An arginine on one strand of a bacterial DUF1330 domain-containing protein offers a positive charge beside a helical surface dotted with acidic residues. The binder facing this site is an antibody Fv. Every structure and effect described here is a computational prediction, judged at the interface, and nothing has been measured.

Target sequence: MSKAYWVVRVSVKDEQGYPEYLAAAGAAFKQFGAKFIVRGGKFDLMEGSARERNVVVEFKDRTTAFACYESPEYRAAKAIRQKYADADLIIIDGAAD

Starting design: VH: QVQLVQSGAEVKKPGSSVKVSCKASGGDDFLYALSWVRQAPGQGLEWMGWINTEEGKFNYAQKFQGRVIITADESSNTAYMELNSLKSEDTAVYYCAKYVYTLIEIKGPLTIQLKEIWGQGTMVTVSS VL: DIVLTQTPLSLPVSLGDQASISCRSSQSLLDSNGIIRLHWYLQKPGQSPKLLIYKVSNRESGVPDRFSGSGSGTDFTLKISRVEAEDLGVYFCSQQSQSSPKTFGAGTKLELK

Predicted structure:
């Protein structure tokens, strides 16, 4: 059973409002055992395009990653995020073993 | 349930620096969007700046640019405010404050409720 | 920076009176998302400020319903329908707009006459 990841690229439009999302999302991440692998770290654009904030969140498996996204707690956080930011979010399987 | 406990009162000479601590307890390990506010004796409130440790971002009021440094130590859930080049007009009570957001679902739509927690204040006296 | 002007600066009352405190902002506080981050605080002597009302009209948990906030654009009001002894102290409005550092009004002292 391989790990699964949220890979999220974010452009924050409202820096004062975005922390409301971070607080709300934290509750969901804690409930589902989420582990930040990358949390808005410094990055270098080597090719193509990028958004300003990049996040990688690890979950124990794909079922858990989807359950977090569909949870009432994360749905509330998502509504807040969508007011204050534009984001591209995918859920992706980790490499085997 | 979150509490903010600040370091004790300090007496400083002009030209020196002060570093006030603010420890969060009773909540999560992360310091989200913590602000520093000061109040001179008998006067109003003045916002100094804030830090968002999740994003590694901070913002200072222009009045304090170059003199204030706000930092955090996530391992101890402690934020710090350092004010340099102290003057007598920096005599004030210094507060930390933090928003706490709660997701409430009773019946019907989900609701976010805001609460704001303040530290007890730290008196900093600057005198020659 | 956005300036918040409170009136009156001192408001003498008798217990049981209705009290009304005004906060006027130097520019509109309505942001591009339709949000107004105008808050009200009470500070009692020797204590930290305590949030009462956030985003114009929302009471923090535990705040009695005799407190209400209203307003739009640049003009905001805090009302206390029946003043109790525990309500005495200094009231501050504050704003947290996207384009300005957080600022506070000068305060209104609610005191017994």
């Amino acid at each position: 059973m391989s790990k699964a990841y949220w890979v999220v690229r974010v452009s924050v439009k409202d820096e004062q409002g975005y922390p409301e999302y971070l607080a709300a999302a934290g509750a969901a991440f804690k409930q589902f055992g989420a582990k930040f692998i990358v949390r808005g770290g410094k990055f270098d654009l080597m090719e193509g395009s990028a958004r300003e904030r990049n996040v990688v969140v690890e979950f124990k498996d794909r079922t858990t990653a989807f359950a977090c996204y569909e949870s009432p707690e994360y749905r509330a956080a998502k509504a807040i995020r969508q007011k204050y930011a534009d984001a591209d979010l995918i859920i992706i399987d980790g490499a085997a073993d | 349930q979150v509490q903010l406990v600040q370091s004790g009162a300090e007496v400083k000479k002009p030209g020196s620096s002060v570093k006030v601590s603010c420890k969060a307890s009773g909540g999560d390990d992360f310091l989200y969007a913590l602000s520093w506010v000061r109040q001179a004796p008998g006067q109003g409130l003045e916002w100094m700046g804030w830090i968002n440790t999740e994003e590694g971002k901070f913002n200072y009021a222009q009045k304090f640019q170059g003199r204030v440094i706000i930092t955090a130590d996530e391992s101890s859930n402690t934020a710090y405010m350092e004010l340099n080049s102290l003057k007598s007009e920096d005599t004030a009570v210094y507060y930390c404050a933090k928003y706490v957001y709660t997701l409430i679902e009773i019946k019907g739509p989900l609701t976010i409720q805001l609460k704001e927690i303040w530290g007890q204040g730290t008196m900093v006296t600057v005198s020659s | 920076d956005i300036v918040l002007t409170q009136t009156p600066l001192s408001l003498p009352v008798s217990l049981g009176d209705q009290a009304s405190i005004s906060c006027r902002s130097s520019q509109s506080l309505l942001d591009s998302n339709g949000i107004i981050r105008l808050h009200w605080y009470l500070q009692k002597p020797g204590q930290s400020p305590k949030l009462l009302i956030y985003k114009v009209s929302n009471r923090e948990s535990g705040v009695p319903d005799r407190f209400s906030g209203s307003g739009s654009g640049t003009d905001f009001t805090l009302k206390i329908s029946r003043v109790e002894a525990e309500d005495l102290g200094v009231y501050f409005c504050s704003q947290q707009s996207q384009s300005s550092p957080k600022t506070f009004g000068a305060g209104t002292k609610l005191e017994l006459k």

Numbering runs sequentially along each chain. Binder residues are marked VH or VL, and unmarked residues belong to the target. At the start, CDR-H2 faces that arginine, Arg39, along with Arg53 and Glu15. CDR-H3 lies across the helices, while VL meets Asp14, Gln16, Glu20, Lys83 and Tyr84. Each round makes replacements in the incumbent, the best design so far, and is compared with it.

Round 1 tries VH E54K+E55W+K57Y in CDR-H2. VH Glu54 touches Leu22 and forms salt bridges with Arg39 and Arg53, VH Glu55 lies against Arg53 close to the like-charged Glu15, and VH Lys57 pairs with Glu15. The variant ranks far lower and is dropped. It cannot be placed reliably on the target. Losing the salt bridges and pointing a lysine at arginines is a likely cause, though no single replacement can be blamed.

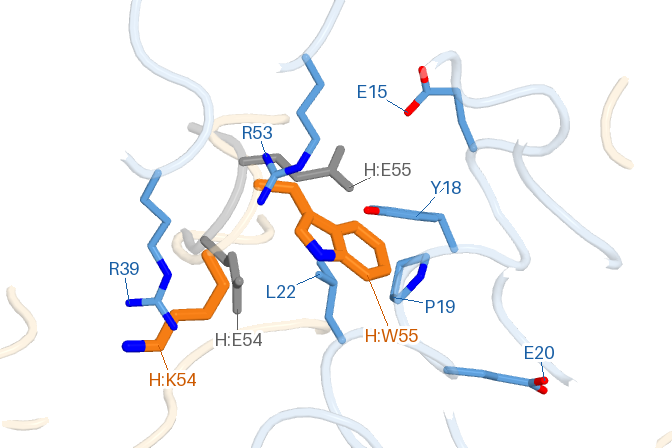
VH E54K and E55W, laid onto the earlier pose near Glu15, Arg39 and Arg53, with old side chains gray, new ones orange and target residues blue. In every panel, a dashed line is a polar contact in that particular model; a bond that most other predictions lack is treated as absent in the text.

Round 2 tests VH G56R, at a CDR-H2 glycine with no lasting target contact. Computed binding goes up, and the variant becomes the incumbent. The arginine rests against Lys42. Elsewhere, the VH Glu54 backbone hydrogen-bonds to Arg53, VL Gln96 hydrogen-bonds to Gln16, and VL Asn33 settles against Lys83. Since arginine and lysine share a charge, the gain probably reflects added reach and better seating of the loops.

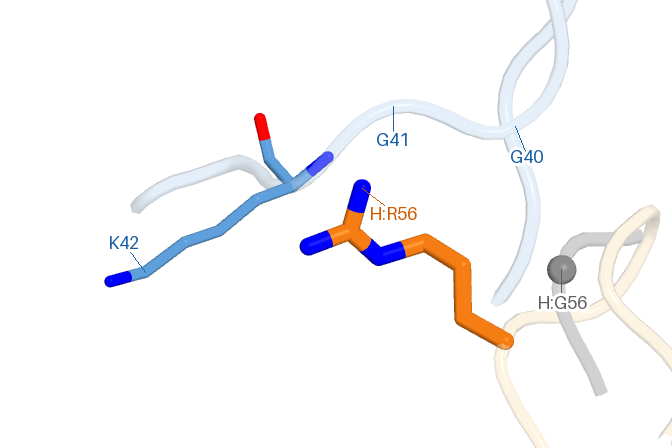
VH G56R beside Gly40, Gly41 and Lys42.

In round 3, VH D29W replaces a CDR-H1 aspartate that only grazes Arg39. This is predicted to diminish binding and is not kept. The tryptophan reaches Gly26, while VL Asn33 loses its packing with Lys83. The new contact may not repay the loss of a negative charge near Arg39.

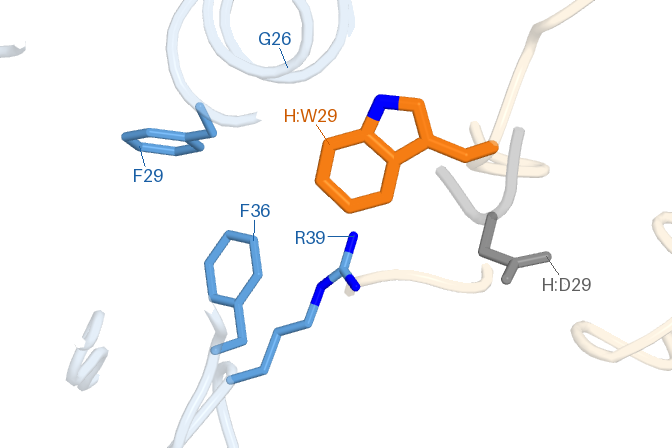
VH D29W with Gly26, Phe29, Phe36 and Arg39.

Round 4 stays in CDR-H1 with VH L31R, where the leucine has no consistent partner. Computed binding holds level, so the incumbent stays. The arginine lies against Arg39, and the added contact is plausibly offset by repulsion between the positive charges.

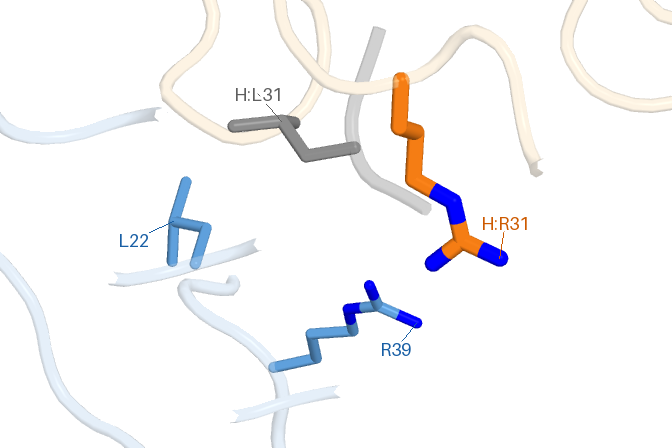
VH L31R near Leu22 and Arg39.

VH N52D, in round 5, alters a CDR-H2 asparagine that makes no regular contact with the target. The replacement is computed to be unfavorable and is discarded. The aspartate just brushes Pro19. VH Phe30 gains contact with Arg39 and VH Glu55 a salt bridge with Arg53, but VL Asn33 loses its packing with Lys83. An unpaired negative charge in the neighborhood of Glu15 may outweigh those gains.

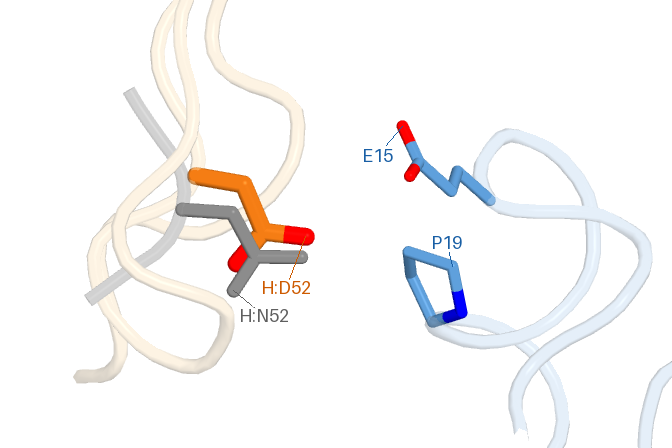
VH N52D near Glu15 and Pro19.

Round 6 moves to CDR-L3 with VL Q98R. The glutamine lies against Asp14 and hydrogen-bonds to it. The variant ranks about level and is not adopted. Arginine makes a salt bridge with Asp14, and VH Tyr101 trades its Ala23 contact for a hydrogen bond to the Gln16 backbone. VH Ile112 reaches Glu20, while VH Glu105 comes close to the like-charged Glu73. Because VL Arg37 already pairs with Asp14, another positive partner may add little.

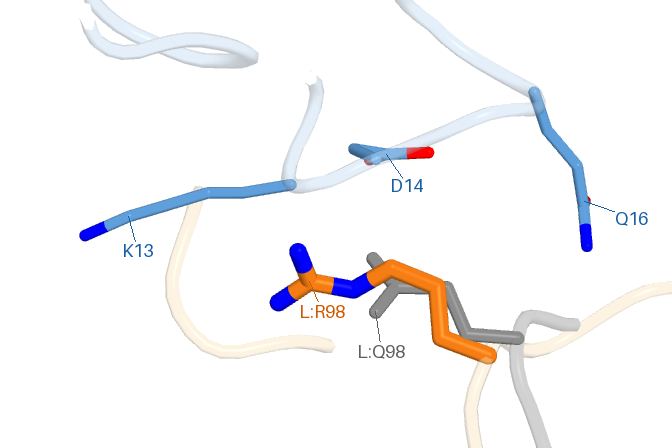
VL Q98R with Lys13, Asp14 and Gln16.

Round 7 introduces VH L103Y, at a CDR-H3 leucine resting against Glu73. Computed binding goes down, leaving the incumbent in place. The tyrosine meets Ala27 instead, and VH Ile112 shifts from Ile80 to Ala24. VH Glu54 also loses Leu22, and VH Glu55 loses Tyr18. The larger ring appears to push the binder out of its earlier fit.

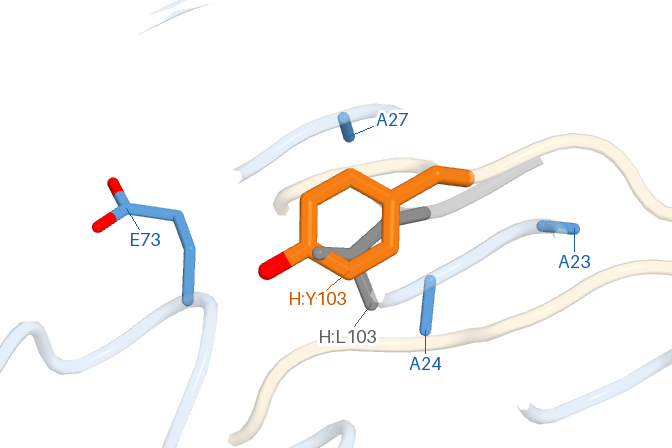
VH L103Y with Ala23, Ala24, Ala27 and Glu73.

Round 8 combines VH D28G+Y101L with VL R37K. VH Asp28 has no steady partner, VH Tyr101 covers Pro19, Glu20 and Ala23, and VL Arg37 forms a salt bridge with Asp14 while touching Gln16. The combination ranks lower and is set aside. Its pose is too uncertain for contacts to be read. Losing the aromatic ring or shortening the reach toward Asp14 could matter, but the effects cannot be separated.

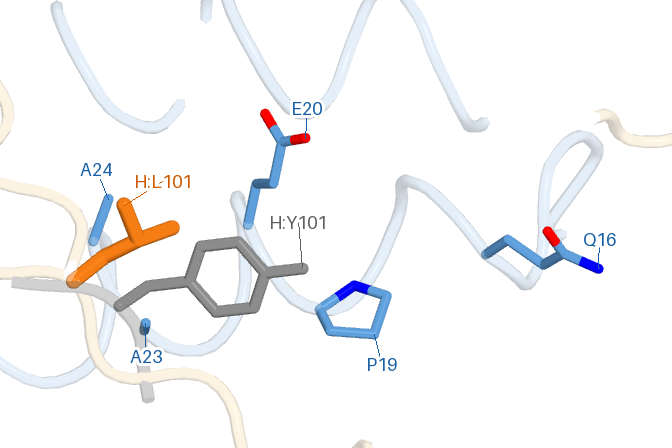
VH Y101L with Gln16, Pro19, Glu20, Ala23 and Ala24.

Round 9 tries VH Y101F, removing only the hydroxyl from the ring that covers Pro19, Glu20 and Ala23. This is predicted to stabilize the complex and is carried forward. Phenylalanine keeps Pro19 and Glu20 but leaves Ala23, and VH Ile112 gains contact with Glu20. The ring seems to do the useful work, while the hydroxyl may cost more to shield from water than it returns.

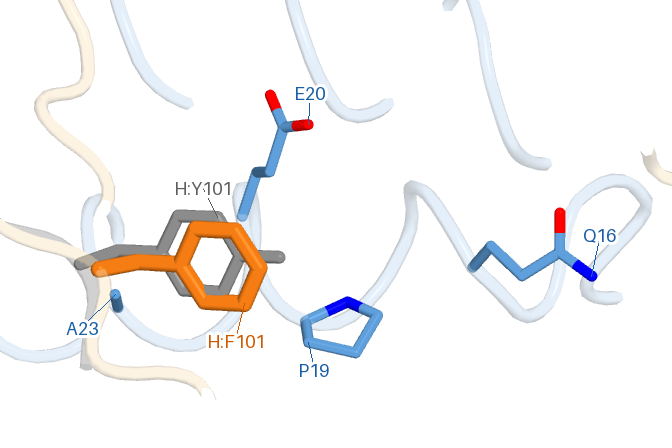
VH Y101F with Gln16, Pro19, Glu20 and Ala23.

In round 10, VH L103P replaces the leucine, which now touches Ala24 and Glu73. Predicted binding is essentially unchanged, and leucine stays. Proline sits against Ala23 and Ala24, while VH Leu110 loses Pro72 and Glu73 and VL Asn33 loses Lys83. A compact nonpolar residue apparently suits this alanine-rich surface well enough to balance those losses, as the bulkier tyrosine does not.

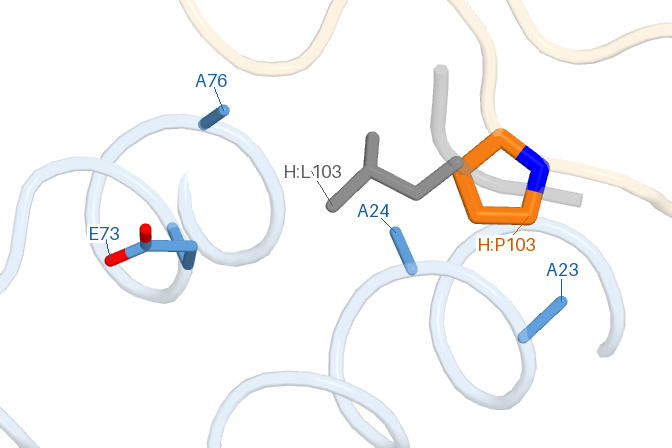
VH L103P with Ala23, Ala24, Glu73 and Ala76.

Round 11 tests VL Q96I, at a CDR-L3 glutamine lying against Gln16. The variant ranks neither higher nor lower and is not kept. Isoleucine preserves that contact, and VL Asn33 gains a hydrogen bond to Asp14. Filling the space beside Gln16 may matter more here than polarity.

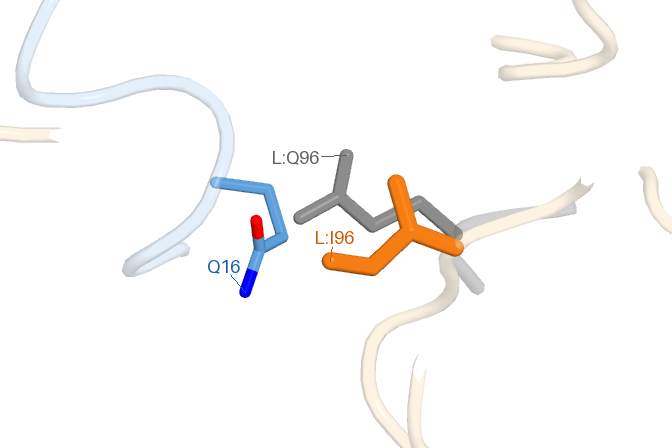
VL Q96I beside Gln16.

VH Y99Q, in round 12, changes a CDR-H3 tyrosine that has no persistent target contact. The replacement is computed to be neutral, and the incumbent stands. Glutamine finds no partner either, which suggests that the ring is dispensable for the interface.

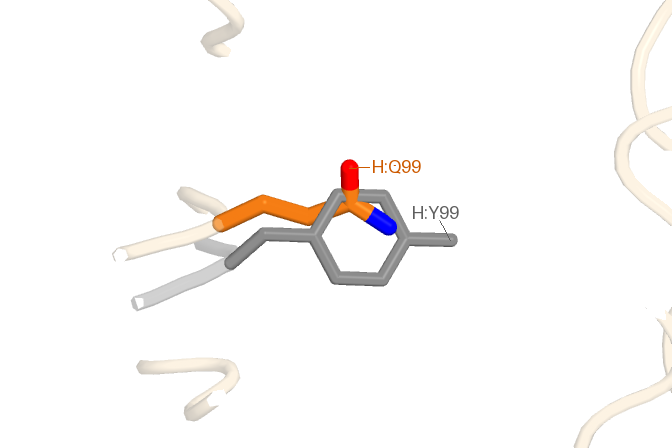
VH Y99Q, with no target residue close enough to draw.

Round 13 makes VL I35V in CDR-L1, where the isoleucine leans on Tyr84. The replacement is predicted to boost binding and joins the incumbent. Valine only skims Lys83 and Tyr84, but VL Asn33 gains a hydrogen bond to Asp14. The smaller side chain may let the loop settle more comfortably. That same bond appears in round 11 without benefit, so it is unlikely to be the whole explanation.

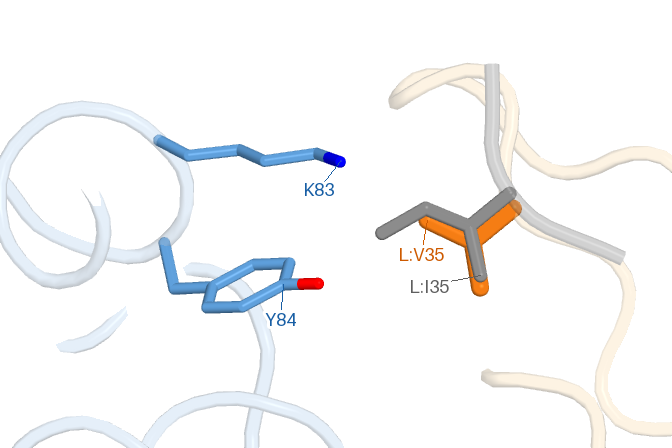
VL I35V beside Lys83 and Tyr84.

Round 14 joins VH F101Y+I112V with VL Q96V. VH Phe101 covers Pro19 and Glu20, VH Ile112 touches Glu20 and Ile80, and VL Gln96 both contacts and hydrogen-bonds to Gln16. Together they are predicted to destabilize the complex and are dropped. The tyrosine regains Ala23, and both valines keep their neighbors, but the hydrogen bond to Gln16 is gone. The result agrees with round 9's preference for phenylalanine, though either valine could contribute.

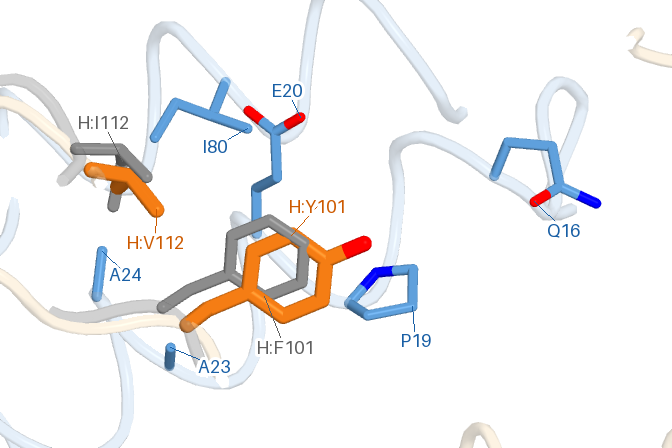
VH F101Y and I112V with Pro19, Glu20, Ala23 and Ile80.

Round 15 tries VH Y99R, again at the tyrosine without a steady partner. Computed binding goes down, and tyrosine remains. Arginine makes no lasting contact either, so contacts do not explain the result. Since glutamine is tolerated, the charge or length of arginine may disturb the base of the loop.

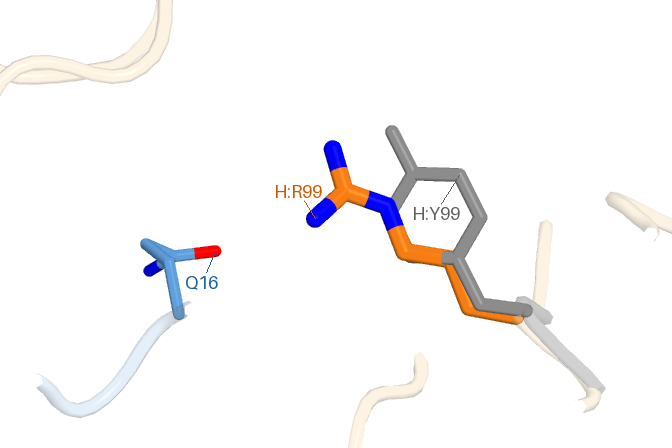
VH Y99R near Gln16.

Round 16 combines VH A33Q+E55L with VL D31N. VH Ala33 grazes Pro19, VH Glu55 touches Tyr18 close to the like-charged Glu15, and VL Asp31 sits near the like-charged Asp14. The variant ranks higher and becomes the incumbent. VH Gln33 hydrogen-bonds to Gln16, VH Leu55 nestles against Val12, Glu15 and Tyr18, and VL Asn31 lightly touches Asp14, though VL Gln98 loses its hydrogen bond to Asp14. Relief of charge repulsion, nonpolar packing and the new hydrogen bond could all help, and none is tested alone.

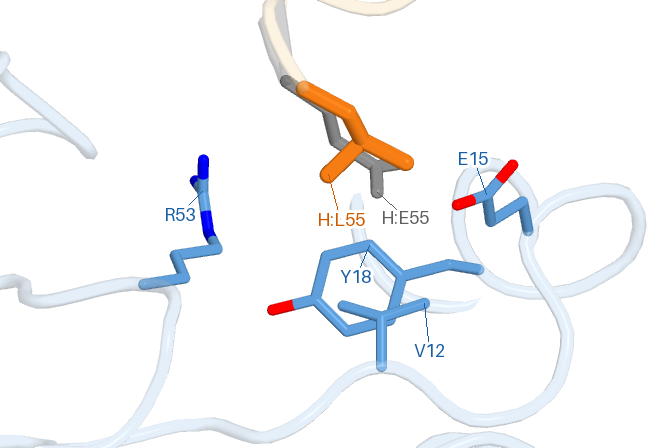
VH E55L with Val12, Glu15, Tyr18 and Arg53.

The best design overall carries VH A33Q+E55L+G56R+Y101F and VL D31N+I35V. It ranks far higher than the start, and its interface is predicted with confidence.

Final design: VH: QVQLVQSGAEVKKPGSSVKVSCKASGGDDFLYQLSWVRQAPGQGLEWMGWINTELRKFNYAQKFQGRVIITADESSNTAYMELNSLKSEDTAVYYCAKYVFTLIEIKGPLTIQLKEIWGQGTMVTVSS VL: DIVLTQTPLSLPVSLGDQASISCRSSQSLLNSNGVIRLHWYLQKPGQSPKLLIYKVSNRESGVPDRFSGSGSGTDFTLKISRVEAEDLGVYFCSQQSQSSPKTFGAGTKLELK

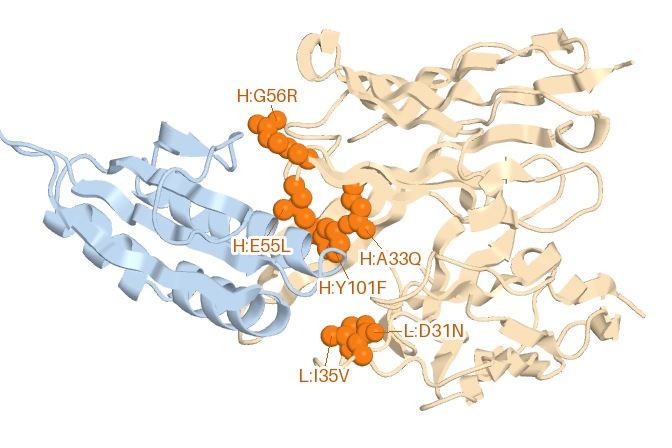
The whole final complex, with the target pale blue, the binder pale orange and side chains that differ from the start as orange spheres.

The predictions favor a binder that matches this site's charges. An acid at VH 54 pairs with Arg39 and Arg53, while VH Lys57, VL Arg37 and VL Lys55 pair with Glu15, Asp14 and Glu20, respectively. These pairs persist from start to finish, although none is tested alone. Arginine is favored over glycine at VH 56, where it ends up hydrogen-bonded to the Gly40 backbone.

On the helices, the predictions prefer closely fitting nonpolar side chains: phenylalanine at VH 101 over Pro19 and Glu20, leucine or proline at VH 103, and valine at VL 35 beside Tyr84, with VH Leu110 and VH Ile112 retained. Leucine at VH 55, glutamine at VH 33 and asparagine at VL 31 are favored as a set.

The models argue against extra acid at VH 52, bulky rings at VH 29 and VH 103, arginine at VH 99, and wholesale replacement of the charged CDR-H2 residues.